# Shaping a minibinder for a RelE/ParE family toxin

The target is a type II toxin-antitoxin system RelE/ParE family toxin from Parabacteroides johnsonii.

Target sequence: MVEVNSIRWKDGALDDLTTIAQWYSNDDRPQVAEKIVAEILHSIDLLMTNPCMGRVDILLSDDTMRYRSFVAHPYYKIIYYTDDTNHVVHIMAIWDCRRDIASMKDLLSR

Starting binder sequence: MSEIERIVSRFPEKYREYGRFLYEKLKEQFSEEEAVEAIDLLRQMFERKSSKEVGYYMAILAVLLRREDREAVRSLVRKMRELLAQ

This is the structural model for those sequences.
């Protein structure tokens, strides 16, 4: 797939984004989390013109689902799936690279 | 005062200007009714959750609105409704 028409968010991926924003939030400056959120979303935007930029993640993928991933921020990996039929990229998870792989597999089954 | 000002006046003081900003951005992309609903959901969240927690929903909403990603905004609003329905 050369280009996509849209990015769709699984509910779990939105949960991941809110968790990340929570880590960066500050009671005195509620806007502080905007920077990290914007950086992650900018990296996700790159998928609109390069949906195959992430490598196929062999540890997460099987015969039925081919997940791709790439590092969007030093600590965060975007897990996604390309829907070539509908020209959609589905954001499945935003994973903290400091967590173990077994937890990541559980995250994808949400 | 307007309905939106009544809603925003119930935010903690340091969140009121941010709430007005979000309302104006919502109005650019959604109906008045949808914009007011989203801000009222934030008000309801302030009544049940820490201000820090509501603050990160506001930050995500601000970024999504700046990107004009209407589908993502609707998804976040749906999540806020679901959170309040628990």
């Amino acid at each position: 797939m050369v280009e996509v028409n849209s990015i769709r968010w699984k509910d779990g991926a939105l949960d991941d984004l809110t968790t990340i924003a929570q880590w960066y939030s500050n009671d005195d400056r509620p806007q502080v989390a905007e920077k990290i959120v914007a950086e992650i979303l900018h990296s996700i935007d790159l998928l609109m013109t390069n949906p195959c930029m992430g490598r196929v993640d062999i540890l997460l993928s099987d015969d039925t689902m081919r997940y791709r991933s790439f590092v969007a921020h030093p600590y965060y990996k975007i897990i996604y799936y390309t829907d070539d039929t509908n020209h959609v990229v589905h954001i499945m998870a935003i994973w903290d690279c400091r967590r173990d792989i077994a937890s990541m597999k559980d995250l994808l089954s949400r | 005062m307007s309905e939106i000002e009544r809603i925003v006046s119930r935010f903690p003081e340091k969140y009121r200007e941010y709430g007005r900003f979000l309302y104006e951005k919502l109005k650019e992309q959604f109906s008045e009714e949808e914009a007011v609903e989203a801000i009222d959901l934030l008000r309801q969240m302030f009544e049940r959750k820490s201000s820090k927690e509501v603050g990160y929903y506001m930050a995500i909403l601000a970024v999504l609105l700046r990107r004009e990603d209407r589908e993502a905004v609707r998804s976040l609003v749906r999540k806020m409704r679901e959170l309040l329905a628990q």

All structures and binding outcomes here are computed predictions, not laboratory measurements.

## Helices 2 and 4 of the binder

Q: What happens to binding if we introduce Y15->K in helix 2?

A: Predicted binding decreases. Binder Y15 rests against target P30, and with lysine there, no reliable binding pose emerges. A flexible, charged side chain is probably a poorer partner for proline's nonpolar ring. The starting design stays.

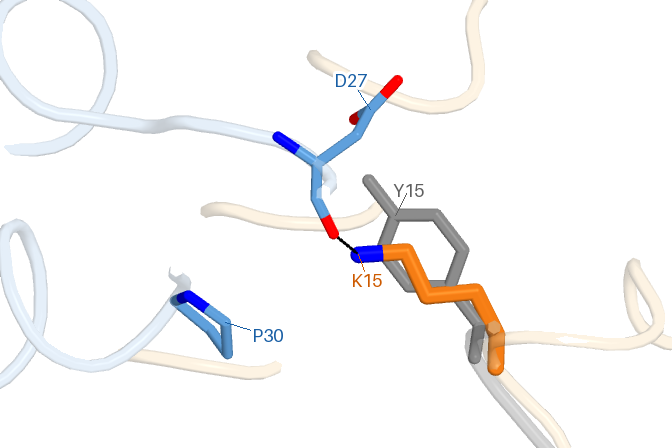
Y15->K beside target D27 and P30, with the old side chain in gray, the new one in orange and target residues in blue. In every panel, a dashed line is a polar contact in that particular model; some don't hold up in repeat predictions, and the text doesn't count them.

Q: Is Y56->N, in helix 4, worse at binding than the starting design?

A: No, it is predicted to be far better. The tyrosine lies against target T18, A21 and Q22. Asparagine keeps the A21 and Q22 contacts and adds hydrogen bonds to target Q22 and S25. Nearby, binder K52 gains contact with target Q22, while binder I60 loses target A21. A smaller side chain seems to fit this end of the target helix more comfortably. N56 is carried forward.

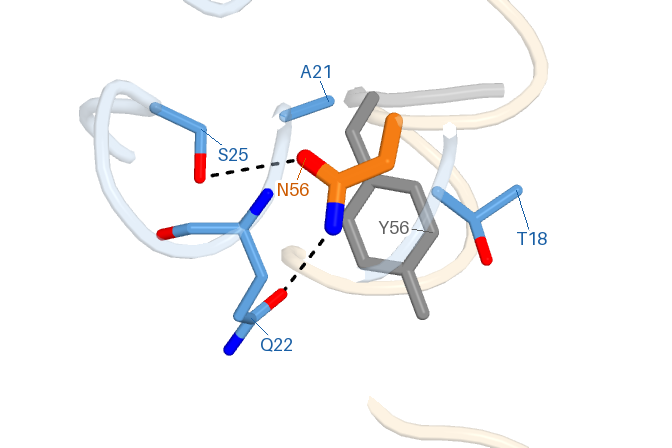
Y56->N with target T18, A21, Q22 and S25.

Q: Does I60->Y, one turn along helix 4, favour binding or disfavour it?

A: It strongly disfavours predicted binding. Isoleucine nestles among target L17, T18 and V37, whereas the tyrosine design cannot be placed with confidence. The large ring and its hydroxyl may be too much for this mostly nonpolar spot. I60 stays.

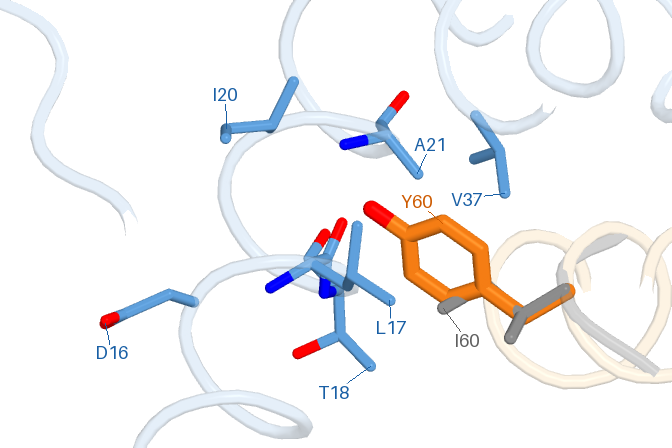
I60->Y laid onto the earlier pose, near target L17, T18, A21 and V37.

Q: What happens to binding with I60->A?

A: Predicted binding drops sharply, again without a dependable pose. Alanine's methyl group probably cannot fill the space between target L17, T18 and V37. Taken with the tyrosine result, this suggests a need for a medium-sized hydrophobic side chain. I60 is retained.

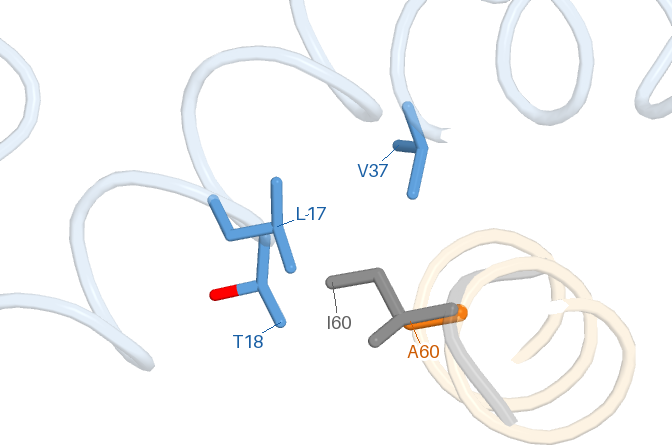
I60->A with target L17, T18 and V37.

## Around the rim of the interface

Q: Is E3->L/R66->M/R67->I worse at binding than the best design so far?

A: Yes, it is predicted to be far worse. Binder E3, in helix 1, has no consistent target contact. In helix 4, R66 forms a salt bridge with target E34, while R67 pairs with target D45 and leans on L41. The new design has no convincing pose. Losing those charge pairs is a plausible cause, though no substitution is isolated here. None is kept.

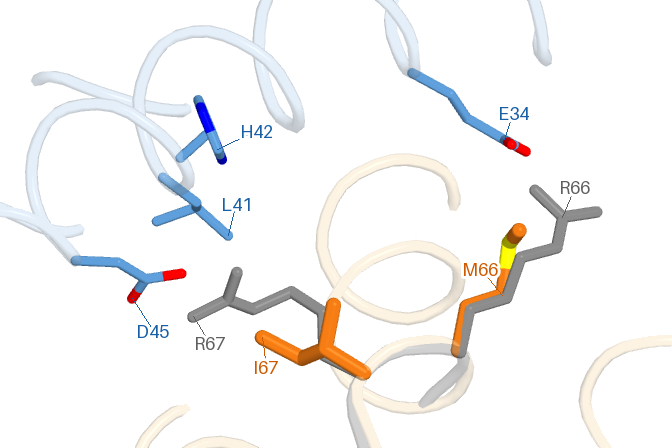
R66->M/R67->I laid onto the earlier pose, with target E34, L41, H42 and D45.

Q: Does Y15->R favour binding or disfavour it?

A: It heavily disfavours computed binding. In the best design so far, Y15 touches target P30 and hydrogen-bonds to D27. Arginine could in principle pair with that aspartate, yet no reliable pose appears. As with lysine, a long, positive side chain seems ill suited here, and Y15 remains.

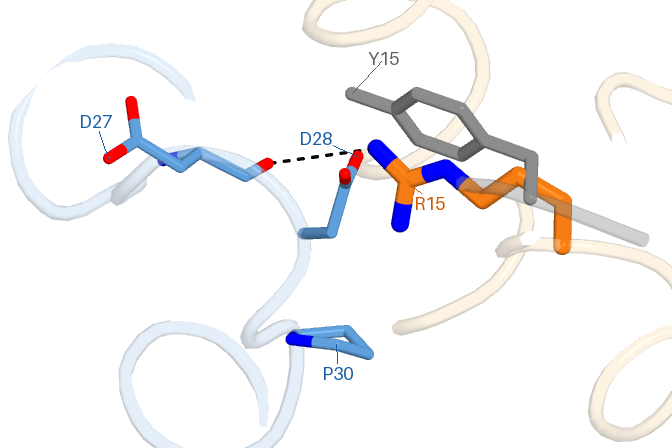
Y15->R with target D27, D28 and P30.

Q: Suppose we introduce E53->R/Y57->W/E71->K across helices 4 and 5. What happens to binding?

A: It is predicted to fall steeply. Beforehand, binder E53 grazes target Q22, binder Y57 sits against target T18, and binder E71 forms a salt bridge with target R8. Afterwards, the pose is uncertain. Either charge reversal or the bulkier ring could be responsible, and the whole set is dropped.

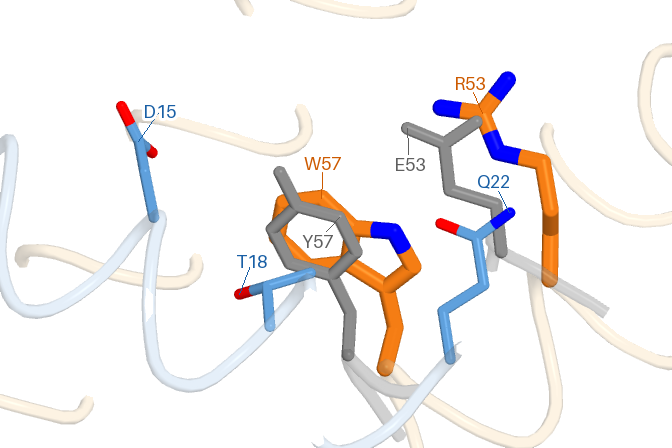
E53->R/Y57->W with target D15, T18 and Q22.

Q: Is R67->S alone worse at binding than the best design so far?

A: Yes, the prediction is far worse. Serine has neither arginine's reach towards target L41 nor the charge to pair with D45. The binder adopts a different pose, in which S67 makes a backbone hydrogen bond to target R8. This suggests that R67 helps hold helix 4 in place, and it stays.

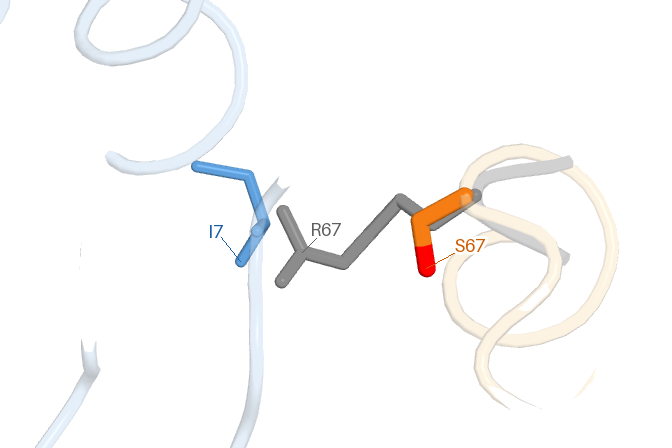
R67->S near target I7, with the old binder laid onto the new pose.

## Helix 5 and its neighbour, helix 4

Q: Does A62->L/L76->M/E82->S favour binding or disfavour it?

A: It strongly disfavours predicted binding. In helix 4, A62 sits against target E34, which leucine only brushes. In helix 5, M76 makes fuller contact with target L14 than L76 does, and S82 removes a negative charge near target D11. Binder Y18 also loses contact with target Q31. These mixed changes do not readily explain so large a drop. None of the substitutions is kept.

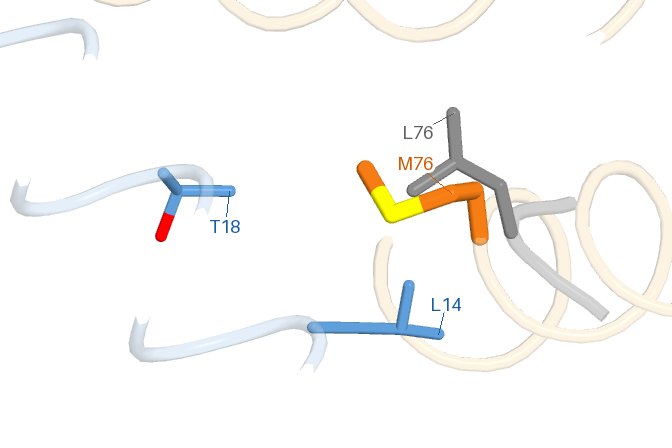
L76->M with target L14 and T18.

Q: What happens to binding if we introduce A72->L in helix 5?

A: Predicted binding increases. Alanine makes no lasting contact with the target, while leucine reaches target W9 and L14. The gain probably comes from burying more nonpolar surface against these hydrophobic residues. L72 joins the best design so far.

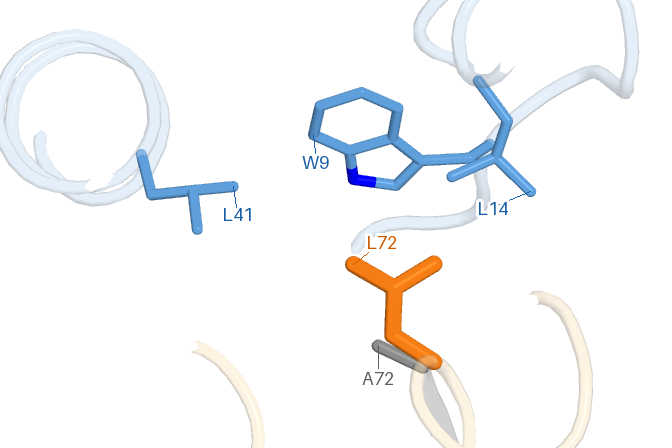
A72->L with target W9, L14 and L41.

Q: Is K52->M/N56->P/K79->R worse at binding than the best design so far?

A: No, it is predicted to be better. Near the start of helix 4, M52 lies against target S25 and D27, where lysine meets Q22 and S25. P56 gives up asparagine's hydrogen bonds but still touches target A21 and Q22, and proline is often tolerated in a helix's first turn. In helix 5, R79 preserves the salt bridge to target D15 and trades contact with L14 for D11.

Elsewhere, binder Y15 settles against target D27, binder S51 hydrogen-bonds to that same aspartate, and binder A62 meets target E34. A closer fit along the target loop may explain the gain, but no single substitution can take the credit. All three are carried forward.

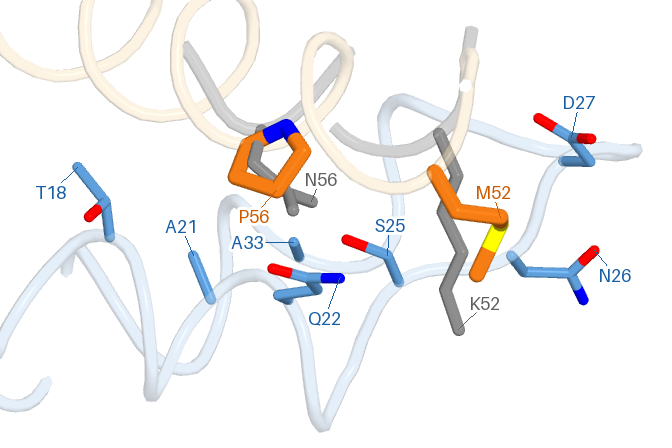
K52->M/N56->P with target A21, Q22, S25 and D27.

Q: Does P56->I favour binding or disfavour it?

A: It disfavours modelled binding. Isoleucine keeps the contacts with target A21 and Q22 and adds T18, but binder Y15 and S51 lose their hold on target D27. Like the original tyrosine, it may be too bulky for the surrounding interface to settle well. P56 stays.

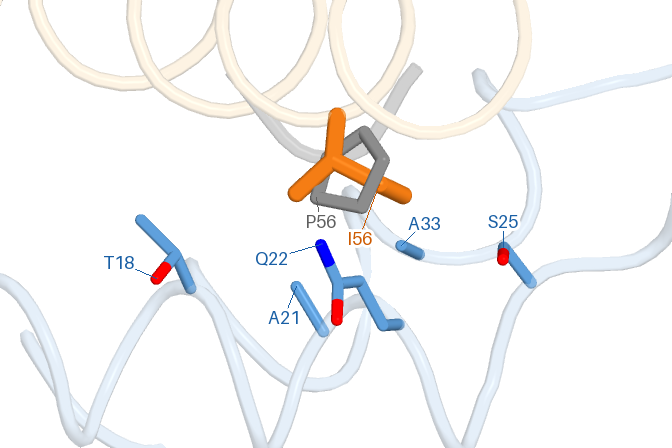
P56->I with target T18, A21, Q22 and S25.

Q: What happens to binding with V63->L, in helix 4?

A: Predicted binding decreases greatly. Valine fits against target E34, V37 and A38, and leucine exchanges E34 for L41. Farther away, binder K14 loses its salt bridge with target D28, and binder Y15 no longer rests on target D27 and P30. The longer side chain may lever the binder away from that loop. V63 is retained.

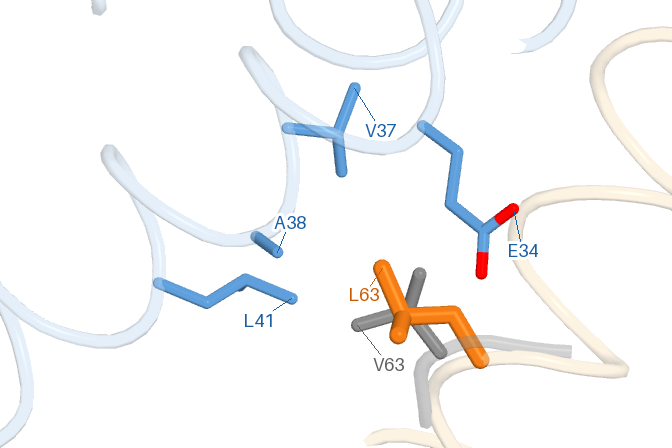
V63->L with target E34, V37, A38 and L41.

## The flanks on helices 5 and 2

Q: Is R78->K, in helix 5, worse at binding than the best design so far?

A: No, it is predicted to be about equivalent. Arginine forms a salt bridge with target D11, while lysine finds no regular partner. That bridge appears to add little, at least while the positive charge remains. The design keeps R78.

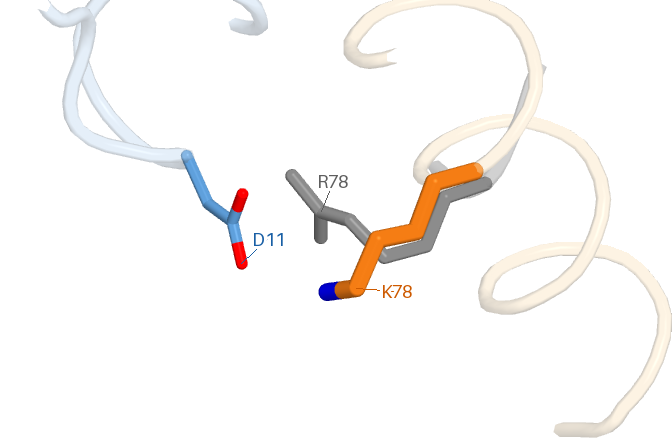
R78->K with target D11.

Q: Does Y18->M, in helix 2, favour binding or disfavour it?

A: It disfavours predicted binding. Tyrosine covers target P30 and Q31 and hydrogen-bonds to E34, whereas methionine only skims E34. Binder K14 gains a salt bridge to target D27, but binder S51 loses its hydrogen bond there, and binder Y15 loses its packing against target D27 and P30. The ring and hydroxyl probably help steady this whole flank. Y18 stays.

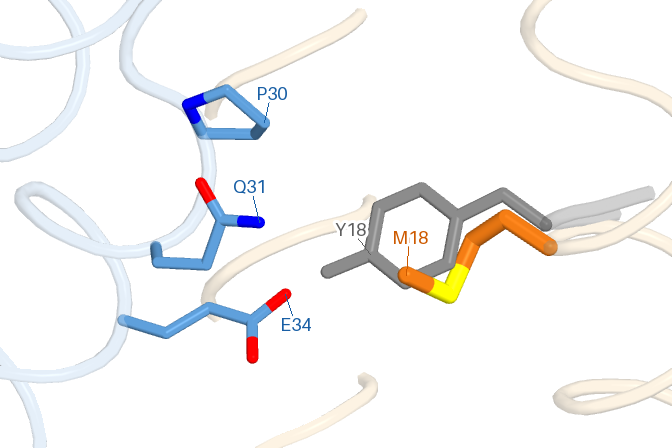
Y18->M with target P30, Q31 and E34.

Q: What happens to binding if we introduce Y15->I?

A: Predicted binding stays roughly level. Isoleucine loses tyrosine's contacts with target D27, but keeps P30 and adds D28. Binder S51 and M52 lose their loop contacts, binder K14 lies against target D28, and binder E53 meets target Q22 while approaching the like-charged D27. Given the lysine and arginine results, nonpolar contact with target P30 seems to matter more than the hydrogen bond. Y15 is kept.

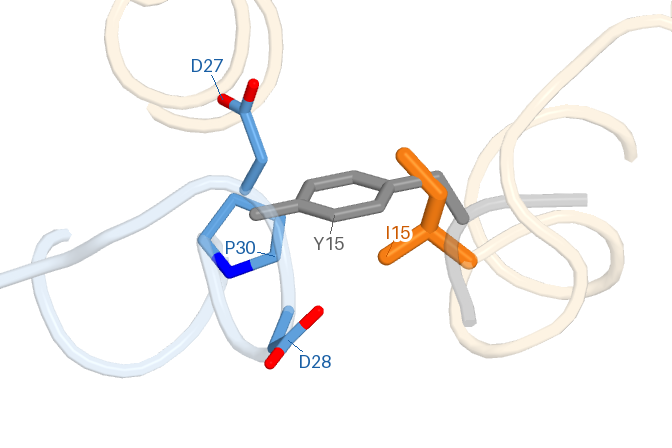
Y15->I with target D27, D28 and P30.

## The whole interface

The best design overall carries K52->M/Y56->P/A72->L/K79->R. It is predicted to bind far better than the start, with a confidently modelled interface.

Final binder sequence: MSEIERIVSRFPEKYREYGRFLYEKLKEQFSEEEAVEAIDLLRQMFERKSSMEVGPYMAILAVLLRREDRELVRSLVRRMRELLAQ

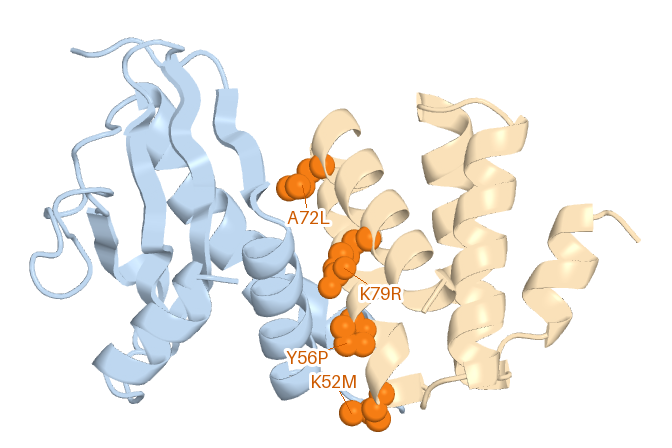
The final complex, with the target in pale blue, the binder in pale orange and side chains that differ from the start as orange spheres.

The predictions favour a closely fitted nonpolar centre on binder helix 4, with I60 against target L17, T18 and V37, and V63 against target E34, V37 and A38. Binder position 56 does best with a compact residue: asparagine, or proline in the company of M52 and R79. On helix 5, leucine at 72 extends the hydrophobic contact to target W9.

Around that centre, the favoured design meets acidic residues with positive charges. Binder R67, paired with target D45, has the clearest support. Binder K14, R66 and R79 pair with target D28, E34 and D15 respectively, though none is tested alone, while the bridge from binder R78 looks dispensable. On helix 2, the predictions favour tyrosine at 18 and either tyrosine or isoleucine at 15, both positions lying against target P30.

The binder changes to avoid, according to these predictions, are a positive charge at 15, loss of the tyrosine at 18 or the arginine at 67, bulk at 56, and a much larger or smaller residue at 60. At 63, even the extra carbon of leucine is predicted to be very costly.